# Reading a Protein Surface: A Nanobody Against a DUF3224 Domain

The target is a DUF3224 domain-containing protein from Actinomycetes, and the sequence shown may be just one domain of it. The binder is a nanobody, a single antibody domain that reaches its target mainly through three loops, CDR1, CDR2 and CDR3. All the structures and binding outcomes here come from computation; nobody has measured them.

Target: MTKQVTGVRKLKSWEDTTYSEVGDGPKAVRSSIEYEYTGDIQGTAKLEYVMLLHSDDKATFVGYEQIVGRIGDREGSVVLEHRGKLDENAATVAMSVLPDSGTGQLAGARGEGGFVGVHEDRGDAKYTMDIEFA
Starting binder: QVQLVESGGGLVQVGGSLRLSCVVSGSSNNPASVGWYRQAPGKRREMVADIGMNGSVDYAGSVKGRFTISRDNAKKTSYLQMNNVKPEDTGVYYCRLRIGFSYWGQGTQVTVSS

Predicted starting complex, target first:
């Protein structure tokens, strides 16, 4: 029932917009990001993060990512909810399938997983998700 | 892969002008914004000009009115126009791009002579 899916998510674009700064507090940034998924998930994705930049090398963030393509042999779209943090060593991100977000052959998808991004990969990361279908 | 290359540094007389360039190259990103930072001898790296609220630019108080950031999206280049330079503007100037982590260029030396 549950299948582990893995691959590489490759960064395609990243644009930040600062929308709030107050004194010495964290800078609030909206990040608009695009990825290409390879491996068991194949497709393109658009991601919006709301980030709090605590320093140049520390942030916390949440967001939604809509993936369009396929998981295994199932075509459609799905939304992943992201929650993560970044420090000077790594970005650690948990991802979960937003309930009832699957379309097409991805209807009924649910699951959890994540990725760890590191500086030398320049925005690319290996992902792992455990996904099942109703 | 994103790479940042600064150029345009050198010797400039007090009161003069200099234009720095930062070319952003790579396969995946056409960033709308690059920040400029500098490090004077014996001091920490400090912000000079960076993207602020809703696409405006935040300038350090010490350079406001004298320096201007601009860009040419077709050339993927950010510019820092330095006018009316002062001795305290001497230092190594870096461009920075944030794509999650911060990525820095190698820096270009600016020396203001009296």
């Amino acid at each position: 029932m549950t299948k582990q899916v893995t691959g590489v998510r490759k960064l395609k674009s990243w644009e930040d917009t600062t929308y709030s700064e107050v004194g010495d507090g964290p800078k609030a940034v909206r990040s608009s990001i695009e990825y290409e998924y390879t491996g068991d998930i194949q497709g393109t994705a658009k991601l919006e993060y709301v980030m709090l930049l605590h320093s140049d090398d520390k942030a916390t963030f949440v967001g939604y990512e809509q993936i369009v393509g396929r998981i295994g042999d199932r075509e459609g779209s799905v939304v992943l909810e992201h929650r993560g943090k970044l420090d000077e060593n790594a970005a650690t991100v948990a991802m979960s399938v937003l309930p009832d977000s699957g379309t097409g052959q991805l209807a009924g998808a649910r699951g959890e997983g994540g990725f760890v991004g590191v500086h030398e990969d320049r925005g690319d990361a290996k992902y792992t998700m455990d996904i099942e279908f109703a | 892969q994103v790479q940042l290359v600064e150029s345009g540094g050198g010797l400039v007389q007090v009161g003069g002008s200099l234009r720095l360039s930062c070319v952003v190259s790579g396969s995946s990103n056409n960033p709308a914004s690059v920040g400029w930072y500098r490090q004077a001898p014996g001091k920490r790296r400090e912000m000079v000009a960076d993207i602020g609220m809703n696409g405006s630019v935040d300038y350090a108080g010490s350079v406001k009115g004298r320096f201007t950031i601009s860009r040419d999206n077709a050339k993927k280049t950010s510019y820092l126009q330095m006018n009316n330079v002062k001795p305290e503007d001497t230092g190594v100037y870096y461009c920075r791009l944030r794509i999650g982590f911060s990525y820095w260029g190698q820096g270009t030396q600016v020396t203001v002579s009296s």

Residues are numbered sequentially along each chain. The target site is built mostly from strands, with loops at its edges. It offers greasy and aromatic surface (Leu11, Trp14, Leu86, Ala90), acids (Glu15, Asp16, Asp56) and a basic edge at Arg122, near His119. In the starting model, the binder's CDR1 lies along target residues 11 to 14. Its CDR3 carries Arg98, which pairs with target Asp56, and Phe101, which sits among Leu86, Ala90 and Val118.

Each mutant below is compared with the best design so far. Try to answer before reading on.

## 1. N29M, D58N and I99V

Would the binder bind better or worse after N29M in CDR1, D58N in CDR2 and I99V in CDR3? Worse, apparently, by the model's prediction, so the starting design stays.

Before the change, binder Asn29 touches target Ser13 and its side chain hydrogen-bonds to the backbone of Trp14. Asp58 sits near Glu21, a like charge, and Ile99 rests on Leu11 and Trp14. The mutant settles into no reliable pose, so its new contacts cannot be read. One possible factor is that Val99 is smaller than Ile and covers less greasy surface.

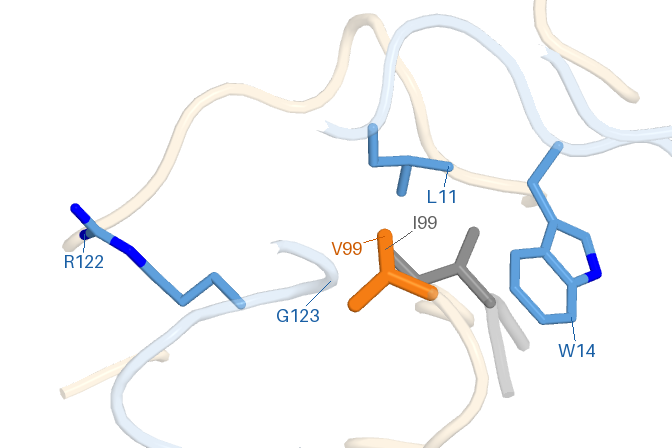
Close-up of I99V near target residues Leu11 and Trp14, with the old side chain in gray, the new one in orange and the target's residues in blue. The close-ups each come from a single predicted structure, whose polar contacts are dashed; only those that persist from model to model count as bonds in the text.

## 2. N29G, N30I and G100M

Can you tell me whether binding gets better or worse with N29G and N30I in CDR1 plus G100M in CDR3? Better, most likely, according to the prediction, and all three substitutions are carried forward.

Gly100 has little contact with the target, whereas Met100 reaches Trp14, Phe61, Leu86 and Ala91. A long, greasy side chain plausibly suits that surface. Gly29 and Ile30 make no steady contact. The binder also shifts: Pro31 now pairs backbone to backbone with Trp14, Ala32 rests on Trp14, and Ile99 lets go of Trp14. The three substitutions came together, so Met100 cannot take sole credit.

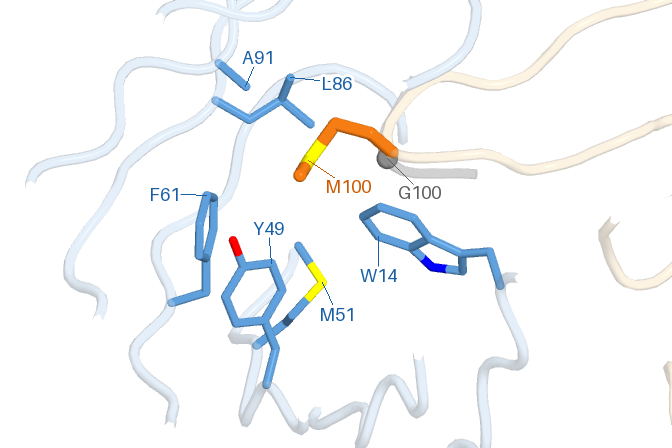
Close-up of G100M among target residues Trp14, Phe61, Leu86 and Ala91.

## 3. P31I, A32L and I99L

Do P31I and A32L in CDR1, with I99L in CDR3, leave binding unchanged? No, predicted binding goes down, and by a large margin. The best design so far is kept.

Pro31 and Ala32 both meet target Trp14, the first through its backbone, and Ile99 lies against Leu11. With all three replaced, no trustworthy pose emerges. Every new side chain is greasy, so polarity is not the issue. The extra bulk of Leu32 may crowd a tight spot, but the contacts cannot confirm it.

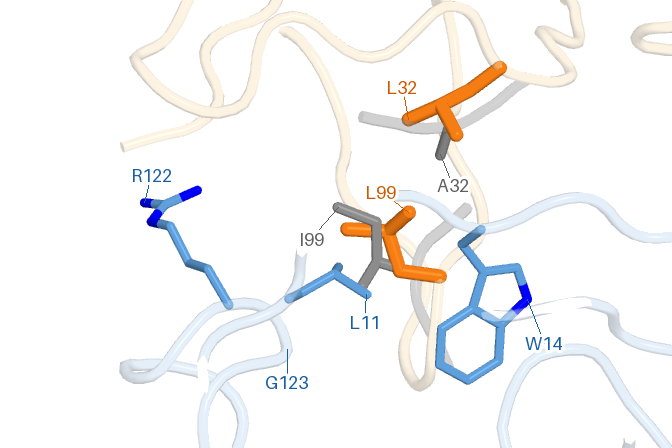
Close-up of I99L and A32L near target residues Leu11 and Trp14.

## 4. S102I and Y103E

Answer with up, down or flat: how does the S102I and Y103E mutant, both in CDR3, affect binding? Down, the model predicts, so neither substitution is kept.

Ser102 gives up a backbone hydrogen bond to target His119, and Ile102 lies against Asp56 instead. Tyr103 had touched His119 and Arg122; Glu103 hydrogen-bonds to His119 and forms a salt bridge with Arg122. On paper that looks attractive. Perhaps the new charge pair does not repay the loss of Tyr's large ring, though the contacts alone do not explain the result.

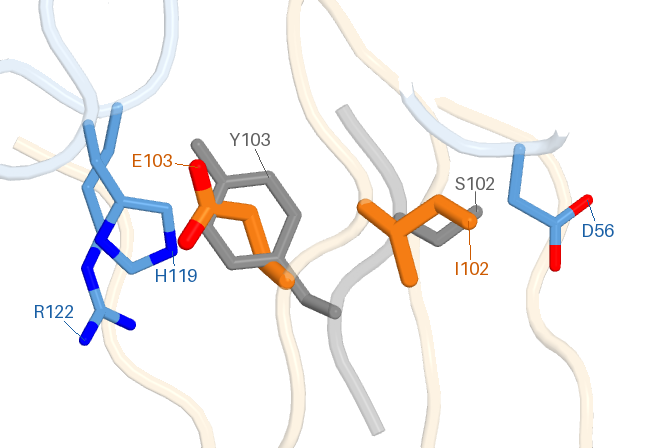
Close-up of Y103E and S102I near target residues Asp56, His119 and Arg122.

## 5. A32Y and Y103L

Claim: the mutant with A32Y in CDR1 and Y103L in CDR3 is a better binder than the best design so far. Agree or disagree? Disagree; it is predicted to bind far worse, and it is set aside.

Tyr32 finds no steady partner where Ala32 had touched Trp14. Leu103 still reaches Arg122 but loses His119, including the hydrogen bond to its backbone, which a Leu side chain cannot make. The binder shifts as well, and Pro31's backbone pairing with Trp14 disappears. Either substitution could be responsible.

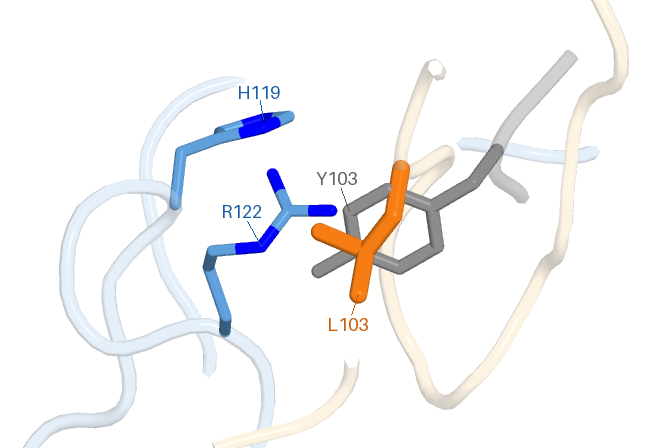
Close-up of Y103L near target residues His119 and Arg122.

## 6. P31L and F101N

Do P31L in CDR1 and F101N in CDR3 weaken binding? Yes, they are predicted to, and severely. The best design so far stands.

Phe101 is surrounded by target residues Leu86, Ala90, Gly117, Val118 and His119. Asn is smaller and polar, so it is likely a poor substitute on such a greasy surface. No dependable pose is found for the mutant, and P31L changes at the same time, so the blame remains shared.

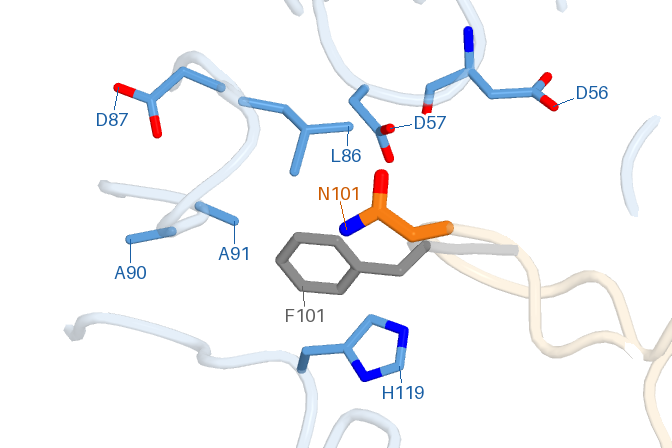
Close-up of F101N, laid onto the earlier design's pose, near target residues Leu86, Ala90 and His119.

## 7. S28D and S102I

Would the binder bind better or worse after S28D in CDR1 and S102I in CDR3? Better, the model predicts, and both substitutions join the best design so far.

Ile102 again trades the backbone hydrogen bond to His119 for packing against Asp56. Asp28 makes no steady contact, though its negative charge could favor the nearby Lys12. Elsewhere, Arg98 now lies on Trp14, Met100 reaches Gly123 and Met53 touches Ser13, while Tyr103 loses Arg122. The contacts do not show which substitution matters more.

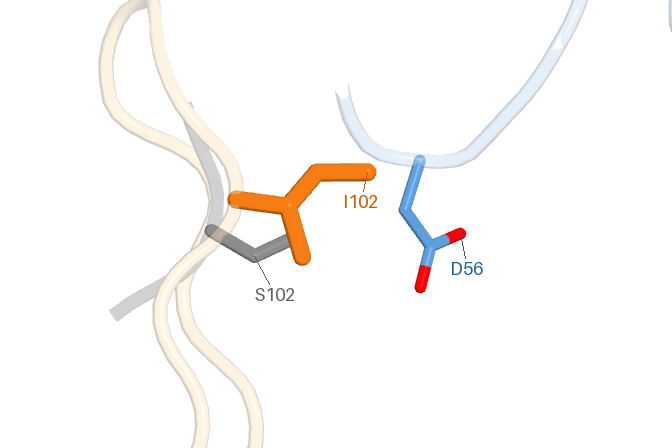
Close-up of S102I beside target residue Asp56.

## 8. S33K, G52F and F101L

Can you tell me whether binding gets better or worse with S33K in CDR1, G52F in CDR2 and F101L in CDR3? Worse, most likely, and the predicted drop is large. None of the three is kept.

Ser33 had hydrogen-bonded to target Glu15; Lys33, despite its opposite charge, makes no steady contact. Neither does Phe52, whose bulk may be unwelcome where Gly was. Leu101 keeps Leu86, Ala90, Val118 and His119 but loses Asn89 and Gly117. The binder shifts, and Pro31 and Ala32 lose their holds on the target.

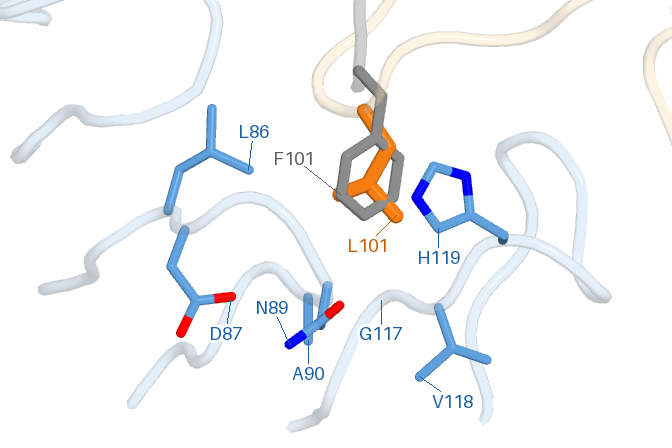
Close-up of F101L among target residues Leu86, Asn89, Ala90, Gly117 and Val118.

## 9. P31I, A32L and I99L

This trio was tried earlier, but on a different best design. Does it leave binding unchanged now? No, binding is predicted to go down, so the trio is again left out.

This time there is a pose to read. Ile31 pairs its backbone with Lys12 rather than Trp14, Leu32 has no steady contact, and Leu99 still rests on Leu11. Ser33 loses its hydrogen bond to Glu15. Arg96 gains a salt bridge with Asp16, but that does not rescue the prediction. Leu32's extra size remains a plausible problem.

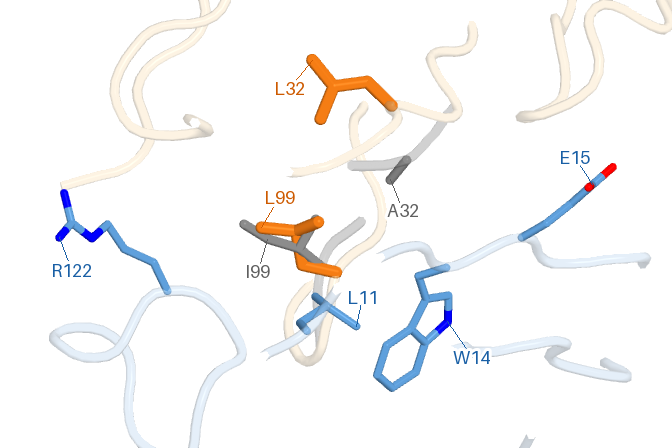
Close-up of I99L and A32L near target residues Leu11, Trp14 and Glu15.

## 10. G26H, F101Y and I102L

Answer with up, down or flat: how does the mutant with G26H in CDR1, and F101Y and I102L in CDR3, affect binding? Far down, by prediction, and the best design so far is unchanged.

His26 loses the backbone hydrogen bond that Gly26 made to Arg122. Tyr101 gains hydrogen bonds to the backbone of Asp87 and Ala90, yet gives up Asn89, Gly117 and Val118. Tyr's added polar group may fit this greasy surface less well than plain Phe. Leu102 still touches Asp56, so that contact does not account for the drop.

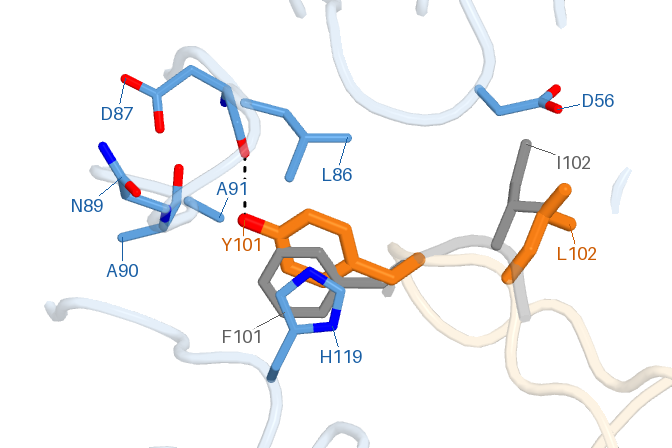
Close-up of F101Y and I102L near target residues Asp56, Leu86, Asp87 and Ala90.

## 11. M100N, F101N and I102K

Claim: the mutant with M100N, F101N and I102K, all in CDR3, is a better binder than the best design so far. Agree or disagree? Disagree; the model expects it to bind far worse, and it is dropped.

Met100 touches Trp14, Ala91, Gly117 and Gly123, Phe101 fills the surface around Leu86, and Ile102 lies on Asp56. Three greasy side chains become polar or charged at once, which probably strips away much of the loop's greasy contact. No reliable pose results, and the three effects cannot be separated.

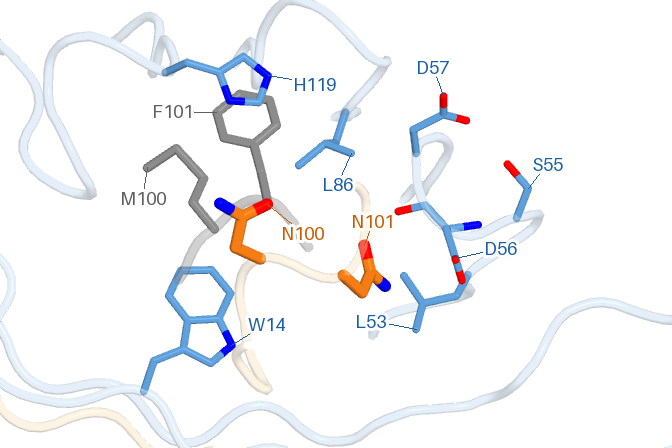
Close-up of F101N and M100N, laid onto the earlier design's pose, near target residues Trp14, Leu86 and His119.

## 12. G26E, P31Q and M100L

Do G26E and P31Q in CDR1, with M100L in CDR3, weaken binding? Yes, the prediction says they do, so the best design so far holds.

Glu26 makes no steady contact, even though basic Arg122 is near; Gly26's backbone hydrogen bond to it is gone. Gln31 keeps the backbone pairing with Trp14 but loses Leu11, perhaps because its side chain is polar. Leu100 does well on paper, keeping Trp14, Ala91 and Gly117 and adding Leu86, while losing Gly123.

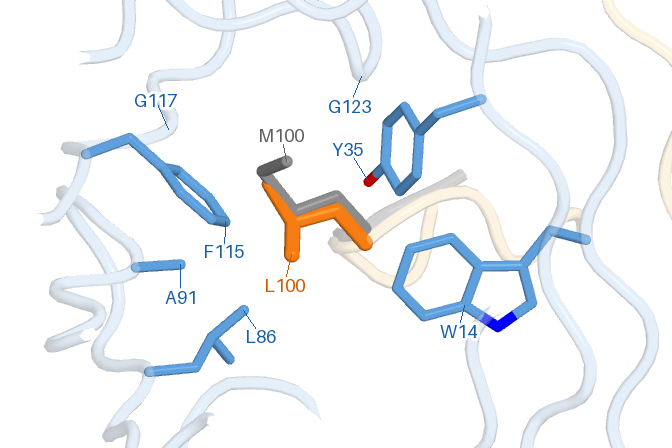
Close-up of M100L among target residues Trp14, Leu86, Ala91 and Gly117.

## 13. A32W and M53L

Would the binder bind better or worse after A32W in CDR1 and M53L in CDR2? Worse, apparently, in the model's estimate, and neither is carried forward.

Leu53 keeps both of Met53's contacts: packing on Ser13 and a backbone hydrogen bond to Glu15. Trp32, by contrast, loses Ala32's contact with Trp14. Pro31 releases Leu11 and Trp14, and Ser33 releases Glu15. That pattern hints that a ring as large as Trp's is too big at position 32, although the pairing leaves some doubt.

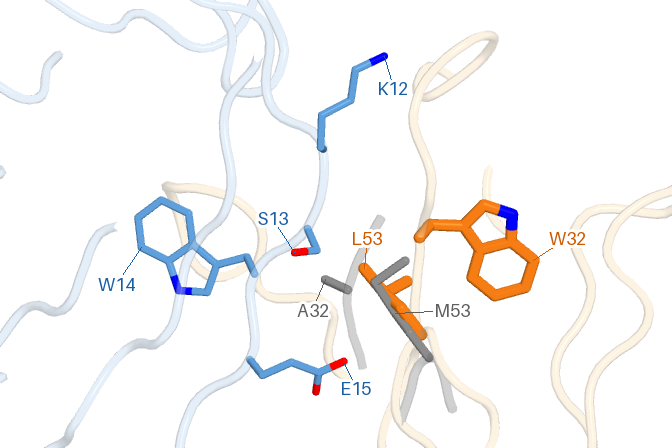
Close-up of M53L and A32W near target residues Ser13, Trp14 and Glu15.

## 14. G26W, I102H and Y103H

Can you tell me whether binding gets better or worse with G26W in CDR1, and I102H and Y103H in CDR3? Worse, most likely, on the computed evidence. The best design so far remains.

Trp26 touches Leu11 and Arg122, and His102 still meets Asp56. His103, however, has only slight contact with His119, where Tyr103 had both packing and a hydrogen bond. Its smaller ring may simply reach less. Arg98 and Met100 also lose Trp14 and Gly123 respectively.

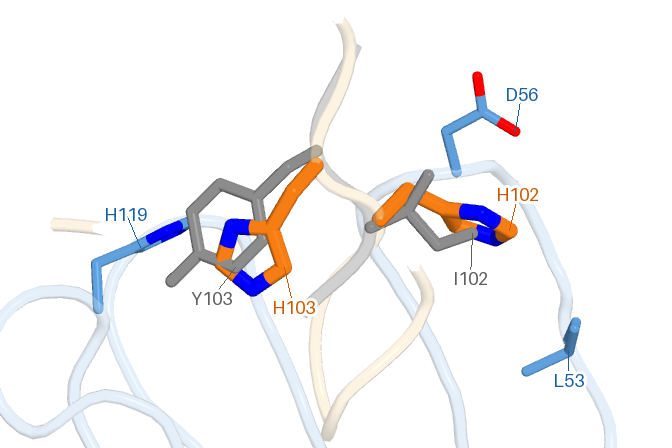
Close-up of I102H and Y103H near target residues Asp56 and His119.

## 15. S27G and Y103L

Do S27G in CDR1 and Y103L in CDR3 leave binding unchanged? No, predicted binding goes down sharply, so both are rejected.

Ser27 had only a slight contact with Arg122, and Gly27 has none that lasts. Leu103 packs on Arg122 but abandons His119, with no polar group to replace Tyr's hydrogen bond. The whole binder takes up a different pose, so a residue-by-residue account goes only so far.

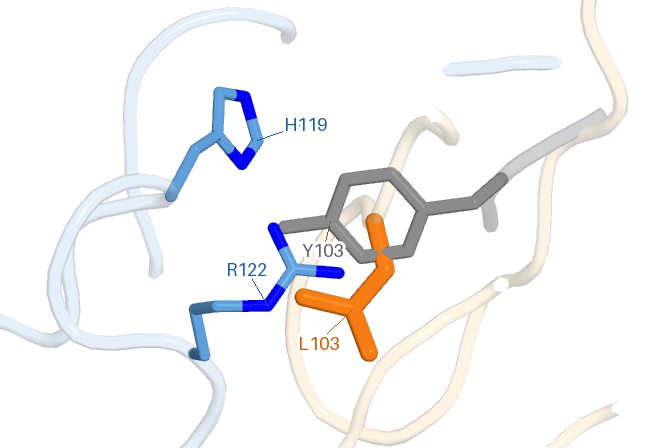
Close-up of Y103L near target residues His119 and Arg122.

## 16. A32P, S33G and F101Y

Answer with up, down or flat: how does the mutant with A32P and S33G in CDR1, plus F101Y in CDR3, affect binding? Far down, the model predicts, and nothing is kept.

Pro32 loses Trp14. Gly33 has no side chain to hydrogen-bond with Glu15. Tyr101 again gains hydrogen bonds to the backbone of Asp87 and Ala90 while losing Asn89, Gly117 and Val118. As before, the polar addition may not offset the lost packing, but three changes share the result.

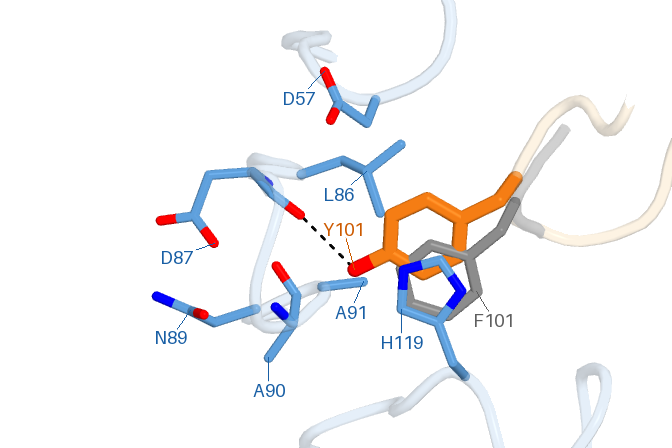
Close-up of F101Y near target residues Asp57, Leu86, Asp87 and Ala90.

## 17. P31S and G52I

Claim: the mutant with P31S in CDR1 and G52I in CDR2 is a better binder than the best design so far. Agree or disagree? Disagree; it is predicted to bind worse, and the best design so far is retained.

Ser31 gains backbone hydrogen bonds along Lys12, Ser13 and Trp14 but loses its packing on Leu11. Ile52 has no steady contact, and its bulk may be awkward where Gly sat. The binder shifts, costing Ala32 its hold on Trp14 and Met53 its contacts with Ser13 and Glu15. New contacts at Arg122 and Lys12 do not make up the difference.

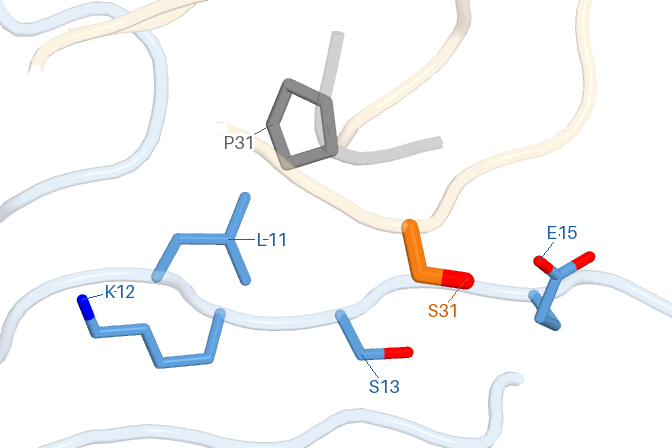
Close-up of P31S near target residues Leu11, Lys12 and Ser13.

## The final design

The overall best is the mutant with S28D and S102I added to N29G, N30I and G100M. It is predicted to bind far better than the start, with moderate confidence in its modelled interface.

Final binder: QVQLVESGGGLVQVGGSLRLSCVVSGSDGIPASVGWYRQAPGKRREMVADIGMNGSVDYAGSVKGRFTISRDNAKKTSYLQMNNVKPEDTGVYYCRLRIMFIYWGQGTQVTVSS

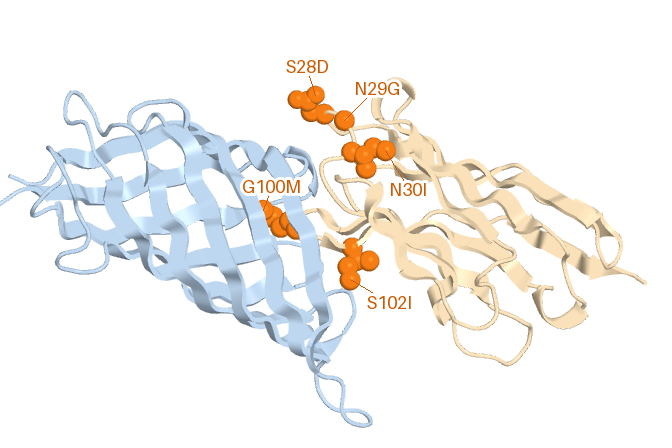
The whole final complex, with the target in pale blue, the binder in pale orange and the side chains that differ from the start as orange spheres.

## What this target wants from a binder

Substitutions always came in groups, so these lessons are what the predictions favor, not proof about single residues.

CDR3 carries the greasy core. Position 101 favors Phe: Asn, Leu and Tyr all appear in mutants that fall far behind. Position 100 favors a long, greasy side chain such as Met, which spans Trp14, Ala91 and Gly117; Leu keeps much of that contact, but its mutant still ranks lower. At 102, Ile against Asp56 is part of the best design, though its own contribution is uncertain. Position 103 favors Tyr, which both packs on and hydrogen-bonds to His119; Glu, Leu and His all come out lower in their mutants.

CDR1 appears to need a close fit. Ala at 32 suits the place beside Trp14, and larger replacements lose that contact wherever a pose can be read. Pro31 combines packing on Leu11 with backbone pairing to Trp14, and Ser33 offers a small polar partner for Glu15. Gly at 26 and 52 also looks worth keeping.

Avoid placing polar groups in the Phe101 pocket, adding bulk at 32 or 52, and trusting a new salt bridge or hydrogen bond to pay for lost packing. Several mutants here gain such a bond and are still predicted to bind worse.